Q: The target is a DUF1905 domain-containing protein from Bacteroidota: MIRFETILQQFGEKGDKTGWTYIQVPQDLAEQLQPGSRKTFRVKGKIDAFAIKGVALMPMRDGSFMLPVNAAMRKGIHKKKGAMVVVSISVDKTPPAIPPALKECLDDEPKAMEFFQQLTLSNRNYFIKWIEGVKNEMAQAKRIAQTIDALLLKQNFVDMMRAHKAQKQKDKGF

The starting design is a 75-residue minibinder: QNTIFFYVPSYDKTVVLVPVDEKEADVFLFDKDANELSYMQVPVQLVPVDFNKPVDENDPEVIEGMEDLVELMEQ

Predicted structure:
Amino acid sequence: MIRFETILQQFGEKGDKTGWTYIQVPQDLAEQLQPGSRKTFRVKGKIDAFAIKGVALMPMRDGSFMLPVNAAMRKGIHKKKGAMVVVSISVDKTPPAIPPALKECLDDEPKAMEFFQQLTLSNRNYFIKWIEGVKNEMAQAKRIAQTIDALLLKQNFVDMMRAHKAQKQKDKGF
Amino acid sequence: QNTIFFYVPSYDKTVVLVPVDEKEADVFLFDKDANELSYMQVPVQLVPVDFNKPVDENDPEVIEGMEDLVELMEQ
Repeated sequence: MIRFETILQQFGEKGDKTGWTYIQVPQDLAEQLQPGSRKTFRVKGKIDAFAIKGVALMPMRDGSFMLPVNAAMRKGIHKKKGAMVVVSISVDKTPPAIPPALKECLDDEPKAMEFFQQLTLSNRNYFIKWIEGVKNEMAQAKRIAQTIDALLLKQNFVDMMRAHKAQKQKDKGF
Repeated sequence: QNTIFFYVPSYDKTVVLVPVDEKEADVFLFDKDANELSYMQVPVQLVPVDFNKPVDENDPEVIEGMEDLVELMEQ
């Protein structure tokens, strides 16, 4: 848990993303949260009295981290660019797991399972994260089916995405 | 080395790319109000930019690659 006061920042008018409001988390304070990390991580806690959960801290060139302050947060604290806020945050972490529905489909397709197990952990995780990236049950089932089809063709995640893009371009030609 | 923020007008969304290492990048999708819509790690082969070079926001291949990432990450 770290607690600090800071001033709400906003990206400039030109060359910046959509003019986002953000909180700059200094490098030394980010090091207290997750030592040795230059990678993104998630935090929970409060901005003033407004509770936040699962908010990504994204690394910046100067060694600080950027905490995006969305519309709900700004409304909840009644503040905008230039106002002082009190930030109280700690690391928020949930470990990933193989989706049960994917495991069921893999158990039913031995050749897909065989190729999946030959992939590196990172390559397996690309499929898993992609499947987990949708909450709609029908969309998730579609991504699982696409994953199984790709594995049966001995395609890794990049291979599958490139084949999907190529097929989409042909379909637009109708 | 640098986090890249790229606004994609066709979808009215922002793609944020964070280099992880030589092989992987974090990809975030945000709406115009800085709400995180999606997140995943991707192999660097799917990243349409070089983190060590300035991003040409008008390059059609960069724009297409960012649009591909939006489509990959949306429902």

Where do they meet?

A: The binder's strands cover a largely hydrophobic patch around target Trp20, Met58 and Pro68. Its fourth strand and its helix reach target helices bearing Tyr126, Trp130, Phe157 and Met161, with Lys165 and Lys168 nearby. None of these binders has been made or assayed, so every structure and outcome is a prediction. Each trial alters the template, meaning the best design so far.

Q: What does Phe30 to Gly do to complex formation?

A: Complex formation is predicted to be strongly disfavoured. Phe30, on the binder's third strand, lies against target Trp20, Met58 and Pro68, and the variant cannot be placed reliably. Glycine probably both empties that hydrophobic contact and loosens the strand.

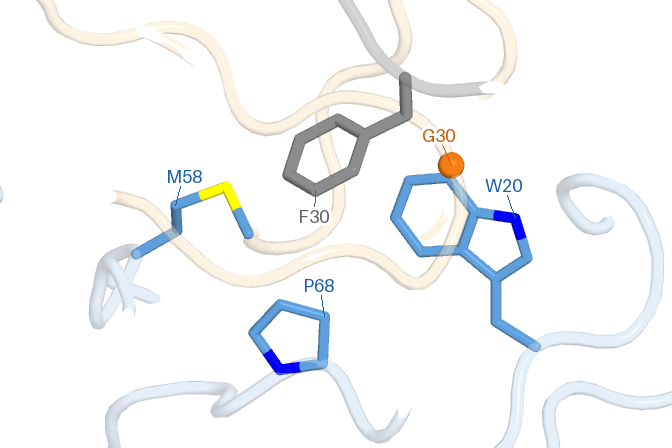
Phe30 to Gly, overlaid on the template's pose, with the old side chain gray, the new residue orange, and target Trp20, Met58 and Pro68 blue. These views use one predicted model apiece and draw its polar contacts as dashes; some don't hold up in repeat predictions, and the text doesn't count them.

Q: Is Gln1 to Gly with Phe28 to His and Gln45 to Glu better, worse or a tie?

A: Worse, by prediction. On the third strand, His28 keeps phenylalanine's contacts with target Thr40 and Met58 and adds a hydrogen bond to Thr40, but loses Ala56. Binder loop residues Gly1 and Glu45 only graze the target. The contacts single out no cause.

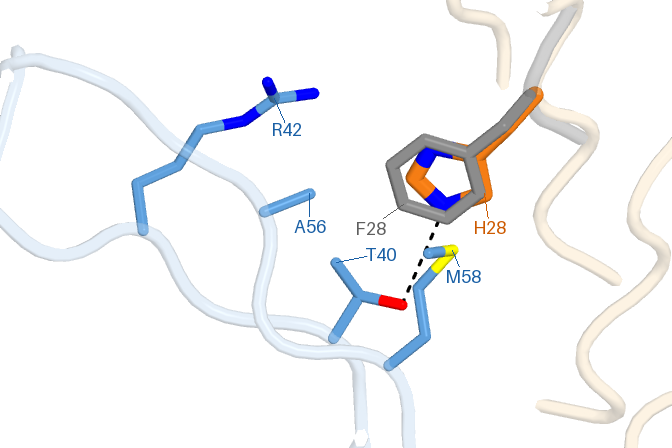
Phe28 to His beside target Thr40, Arg42, Ala56 and Met58.

Q: Which way does binding move with Phe5 to Ala, Phe30 to Met and Met40 to Asn?

A: Predicted binding stays about flat. Met30 preserves the contacts with target Trp20, Met58 and Pro68, suggesting that a flexible hydrophobic chain can replace the ring. Ala5, on the first strand, gives up target Phe11, Trp20, Met60 and Met66, while Asn40, on the fourth, retreats from target Trp130 and Phe157. Why those losses cost so little is unclear.

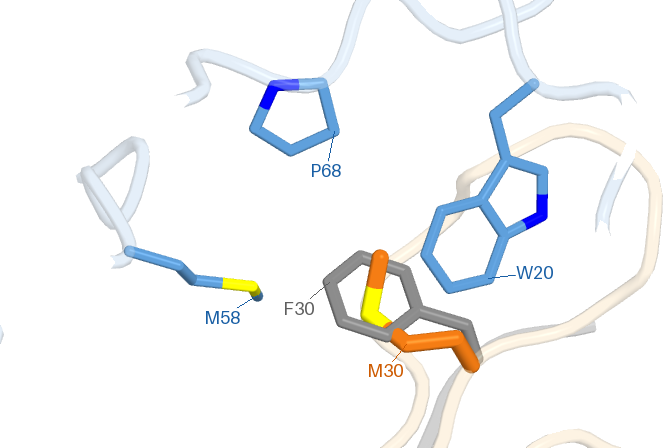
Phe30 to Met with target Trp20, Met58 and Pro68.

Q: How would Phe5 to Met, Asp33 to Ile and Gln41 to Phe change engagement?

A: They are predicted to weaken it greatly, leaving no dependable bound arrangement. In the template, Phe5 sits by target Trp20, Gln41 skims target Tyr126, and Asp33 makes a backbone hydrogen bond with target Ala71. Branched isoleucine might distort that binder loop, but its effect is not isolated.

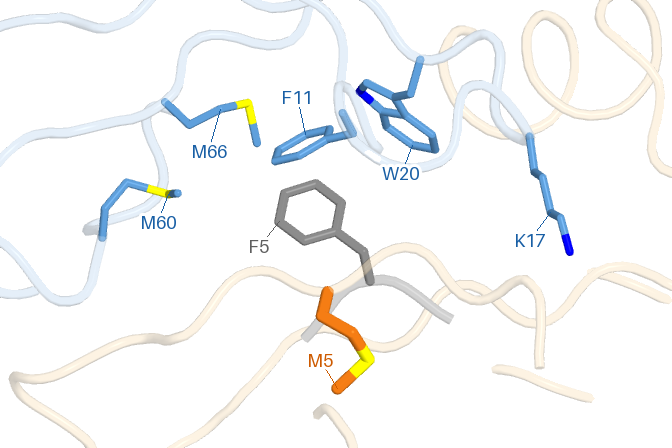
Phe5 to Met among target Phe11, Trp20, Met60 and Met66.

Q: Suppose Glu24 to Pro, Phe28 to His and Glu64 to Lys are introduced. What happens?

A: Little change in binding is expected. Pro24, on the third strand, still rests on target Tyr126 but loses the hydrogen bonds to it and Ser122. Lys64, in the helix, forfeits a salt bridge to target Lys165, and His28 again bonds to target Thr40. The lost polar links may be dispensable or offset elsewhere.

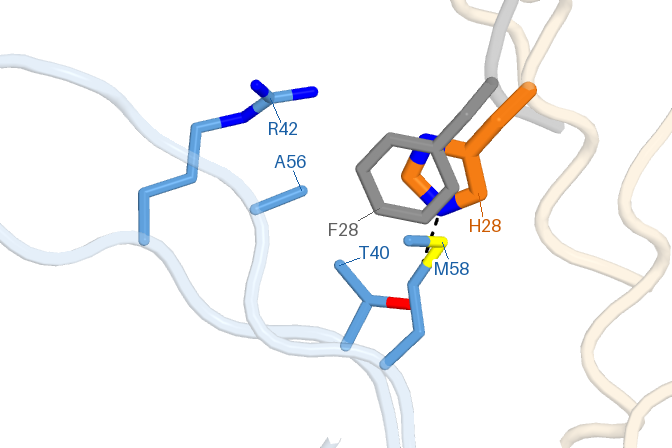
Phe28 to His near target Thr40, Arg42, Ala56 and Met58.

Q: What is the forecast for complex formation with Glu36 to Gly and Pro43 to Ile?

A: It is predicted to be heavily disfavoured, and no trustworthy pose emerges. The binder loses the loop carboxylate that pairs with target Arg42, and the fourth-strand proline that nestles against target Tyr126 and Val158. Both substitutions also free the backbone, so either could be responsible.

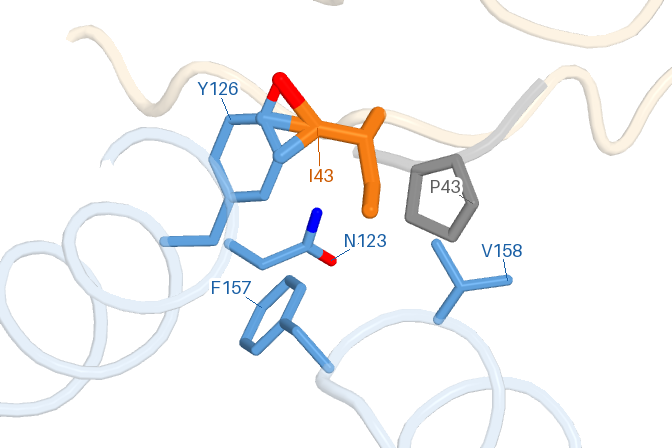
Pro43 to Ile with target Asn123, Tyr126, Phe157 and Val158.

Q: Better, worse or a tie for Val18 to Arg with Glu24 to Arg?

A: Far worse in the prediction, with no clear placement on the target. Val18, on the second strand, ordinarily touches target Pro59, and Glu24 hydrogen-bonds to target Ser122 and Tyr126. Long, positive side chains may crowd these spots or be repelled by the target's basic residues.

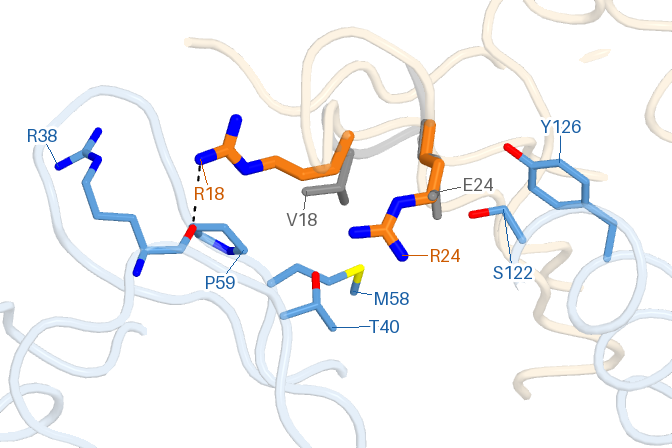
Val18 to Arg and Glu24 to Arg with target Arg38, Pro59, Ser122 and Tyr126.

Q: In which direction does Phe28 to Gly take binding?

A: Downward, as modelled. The ring's packing against target Thr40, Ala56 and Met58 disappears. Binder Tyr39 picks up contact with target Thr40, apparently too little to make up for it.

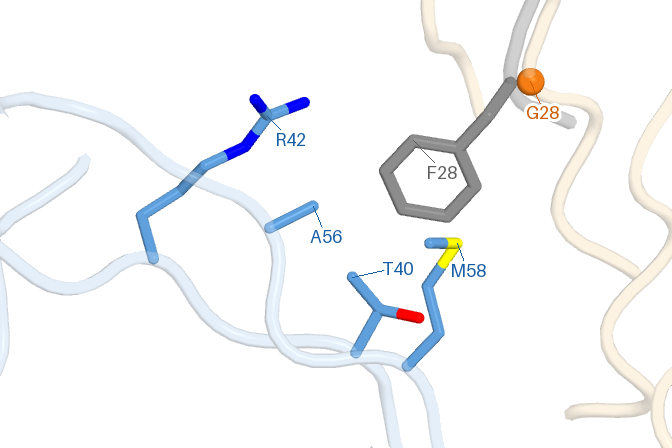
Phe28 to Gly beside target Thr40, Arg42, Ala56 and Met58.

Q: What do Phe6 to Ala, Phe28 to Trp and Glu74 to Gln do to engagement?

A: They leave predicted engagement essentially unchanged. Trp28 keeps phenylalanine's partners and also reaches target Arg42, so there seems to be room for a larger ring. Binder positions 6 and 74 have little or no target contact before or after.

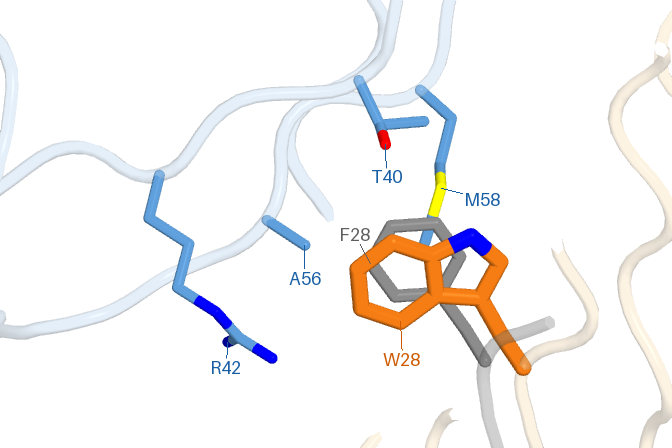
Phe28 to Trp beside target Thr40, Arg42, Ala56 and Met58.

Q: Suppose the only substitution is Glu71 to Asp. What follows?

A: Binding is predicted to improve, and this variant becomes the template. The shorter helix side chain retains the packing and salt bridge with target Lys168. Elsewhere, binder Tyr39 gains contact with target Gly133, and binder Leu72 with target Phe157. A subtle reseating may be the benefit, since the local contacts do not explain it.

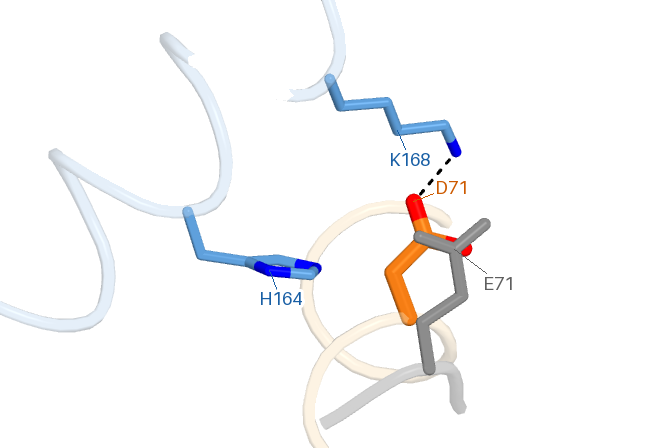
Glu71 to Asp with target His164 and Lys168.

Q: How does complex formation respond to Phe5 to Ile and Val18 to Ala?

A: It is predicted to be largely unaffected. Ile5 keeps only target Phe11 from the ring's broad contact, and Ala18 lets go of target Met58 and Pro59. A new hydrogen bond from binder Asp26 to target Thr40 may compensate, but position 5 again looks more tolerant than its contacts imply.

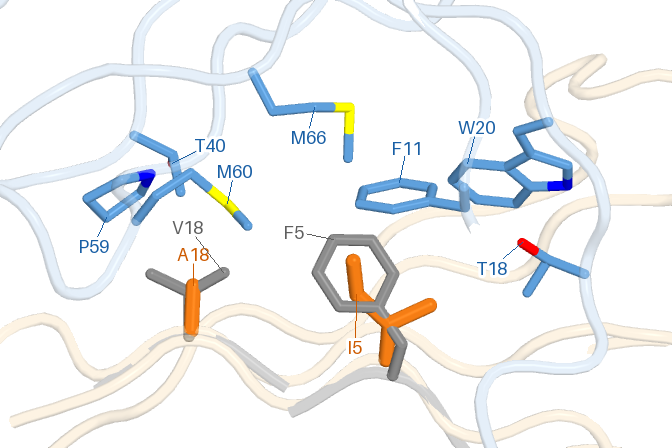
Phe5 to Ile and Val18 to Ala with target Phe11, Trp20, Thr40 and Pro59.

Q: How would you tag Phe28 to His, Val42 to Gly and Gln45 to Glu: better, worse or tie?

A: Better, as predicted, and all three enter the template. Glu45 lies against target Val158 and forms a salt bridge with Arg162, where glutamine had no stable contact. His28 holds target Thr40 and Met58, and fourth-strand position 42 stays marginal. His28 and Glu45 also appear in an earlier losing trial, so Gly42 or the inherited Asp71 may help the loop settle, though neither is tested alone in that role.

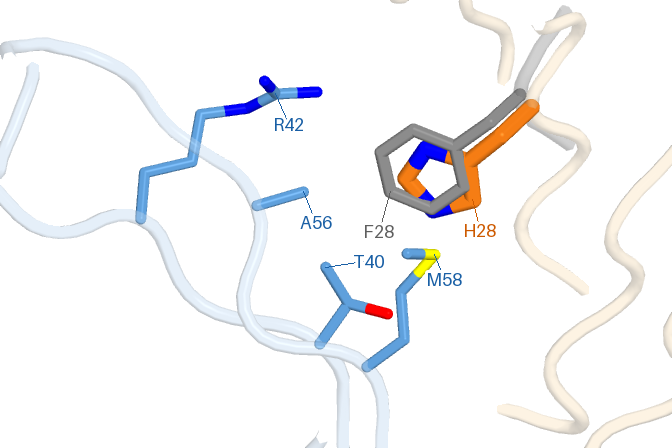
Phe28 to His with target Thr40, Arg42, Ala56 and Met58.

Q: Where does binding go with Thr3 to Trp?

A: The computed direction is downward. This loop position keeps its hydrogen bond to the backbone of target Pro59 and adds packing on Phe11, Pro59 and Met60. However, binder Phe5 loses target Met60, and binder His28 loses target Thr40. The bulky ring may gain its place by displacing other contacts.

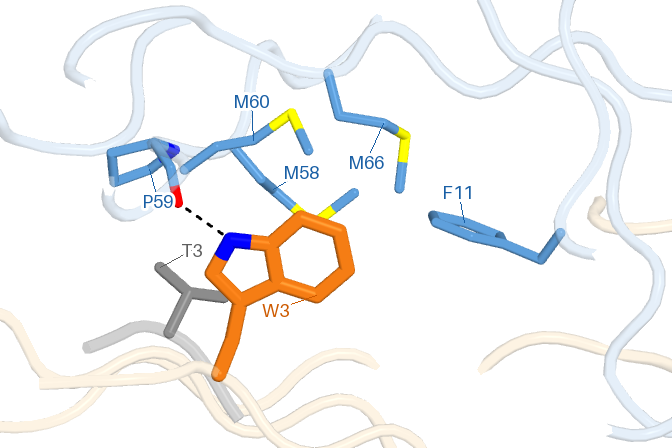
Thr3 to Trp among target Phe11, Met58, Pro59 and Met60.

Q: How would Glu36 to Asp, Glu45 to Tyr and Asp71 to Asn affect engagement?

A: Predicted engagement weakens sharply. Asp36 still pairs with target Arg42, but Tyr45 loses the salt bridge to target Arg162. Asn71 stays against target Lys168 while losing the bridge that aspartate makes to Lys172 in this template. Removing negative charge opposite a basic surface is a plausible cause.

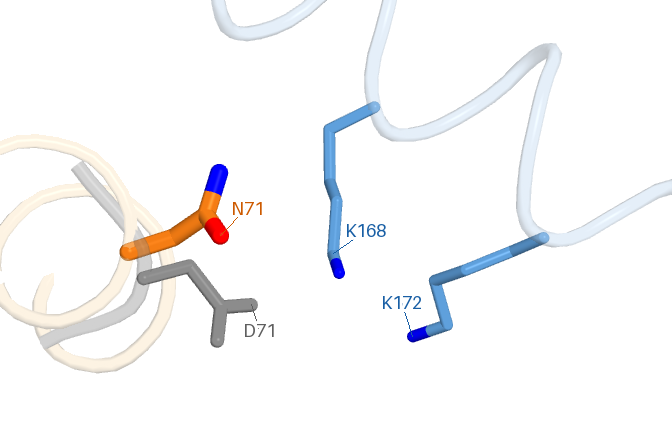
Asp71 to Asn with target Lys168 and Lys172.

Q: Suppose the binder takes Gly42 to His, Leu46 to Trp and Gln75 to Trp. What then?

A: Binding is expected to weaken. His42 reaches target Phe157 and Met161, which loop residue 46 abandons on becoming tryptophan. The binder's terminal Trp75 adds contacts with target Gln146, Met160 and His164, while binder Met40 loses target Met161. The extra bulk may disturb a fit that smaller residues provide.

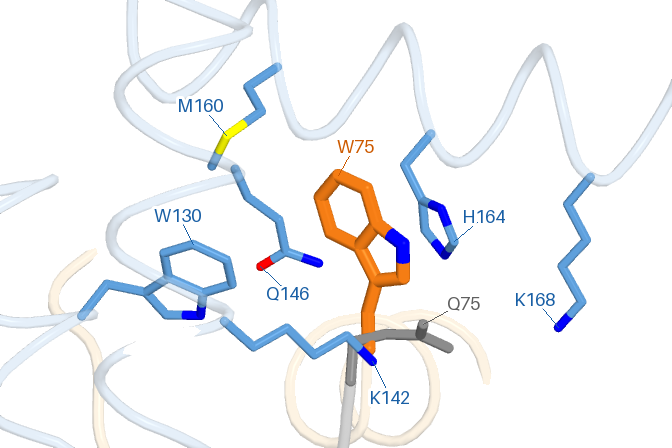
Gln75 to Trp near target Lys142, Gln146, Met160 and His164.

Q: What is predicted for complex formation with Gln41 to Glu, Pro43 to Glu and Asp71 to Ile?

A: It is predicted to be strongly disfavoured, and the binder shifts position. Gln41, on the fourth strand, hydrogen-bonds to target Lys129, whereas Glu41 turns to target Lys39, Thr120 and Ser122. Glu43 loses proline's packing on target Tyr126 and Val158, and Ile71 leaves the target's lysines. The new polar links probably reflect the displacement more than they compensate for it.

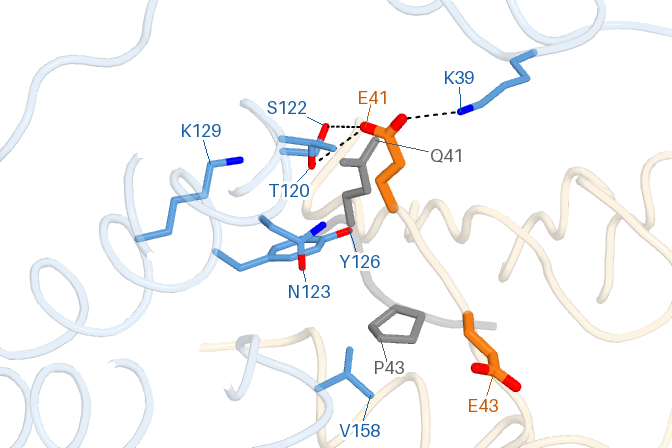
Gln41 to Glu and Pro43 to Glu with target Lys39, Ser122, Tyr126, Lys129 and Val158.

Q: Is Phe30 to Asn with Asn35 to Tyr and Glu64 to Tyr better, worse or a tie?

A: The prediction is far worse, without a credible bound structure. Asn30 puts a small polar group where the binder covers target Trp20, Met58 and Pro68, which plausibly explains why it fares like glycine and unlike methionine. Yet Tyr35 also replaces a loop residue bonded to target Asn70, so the blame may be shared. Binder Glu64 has no persistent contact in this template.

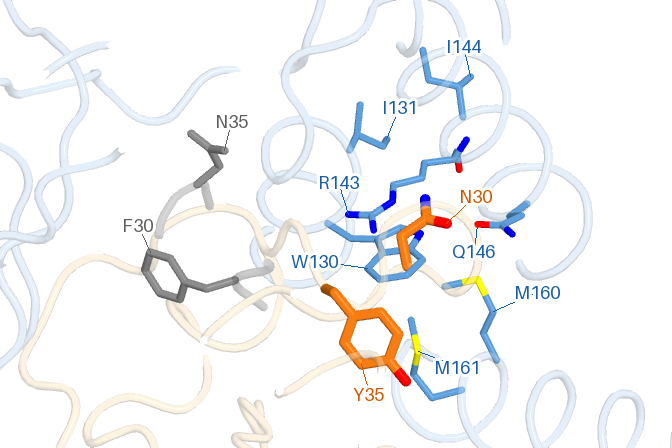
Phe30 to Asn and Asn35 to Tyr, overlaid on the template's pose, with target Trp130, Arg143, Gln146 and Met161.

Q: Which way does binding move with Glu57 to Lys and Leu72 to Phe?

A: Upward in the prediction, and both join the template. Leu72, in the helix, touches target His164 and Lys165, whereas Phe72 spreads across target Trp130, Phe157, Met160, Met161 and His164. Such aromatic and sulfur-containing neighbours suit a phenyl ring. Lys57 brings a previously unengaged loop position into a salt bridge with target Asp16. Either substitution, or both, could supply the gain.

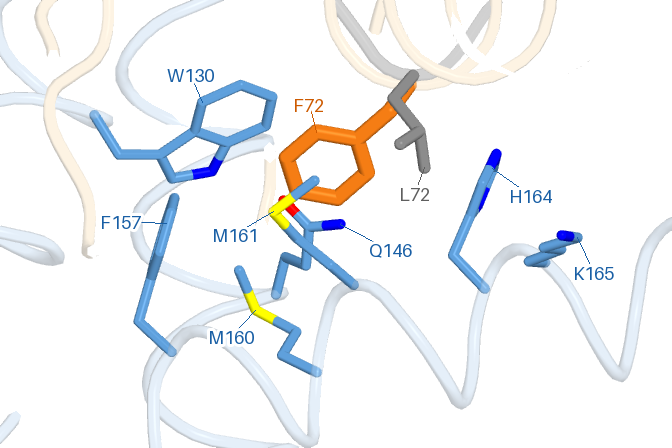
Leu72 to Phe among target Trp130, Phe157, Met160, Met161 and His164.

Q: Which design is best overall?

A: The one carrying His28, Gly42, Glu45, Lys57, Asp71 and Phe72, which has a confidently modelled interface and is predicted to bind far better than the start: QNTIFFYVPSYDKTVVLVPVDEKEADVHLFDKDANELSYMQGPVELVPVDFNKPVDKNDPEVIEGMEDLVDFMEQ

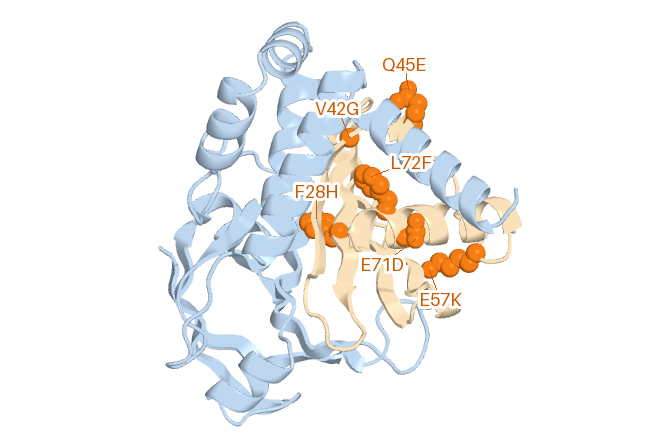
The whole final complex, with the target pale blue, the binder pale orange and side chains that differ from the start as orange spheres.

Q: What does this target want from a binder?

A: The predictions favour hydrophobic cover on two patches. Around target Trp20 and Met58, binder position 30 suits a sizeable nonpolar side chain, phenylalanine or methionine, and position 28 accepts phenylalanine, histidine or tryptophan. On the target's helices, the favoured design sets binder Phe72 against target Trp130 and Phe157, and keeps binder Pro43 against target Tyr126 and Val158.

Around these patches, they favour complementary charges: Asp71 near target Lys168 and Lys172, an acid at binder position 36 for target Arg42, and Lys57 for target Asp16. Binder Glu45 may help, though its salt bridge is not among the final contacts. Of the adopted substitutions, only Asp71 is supported by a trial of its own.

The predictions argue against glycine at binder positions 28 and 30, and tryptophan at 3. Less directly, they discourage a small polar residue at 30, arginines at 18 and 24, replacing Pro43, or removing the acids that face the target's basic residues. Added bulk seems to pay only where it fits without displacing useful packing.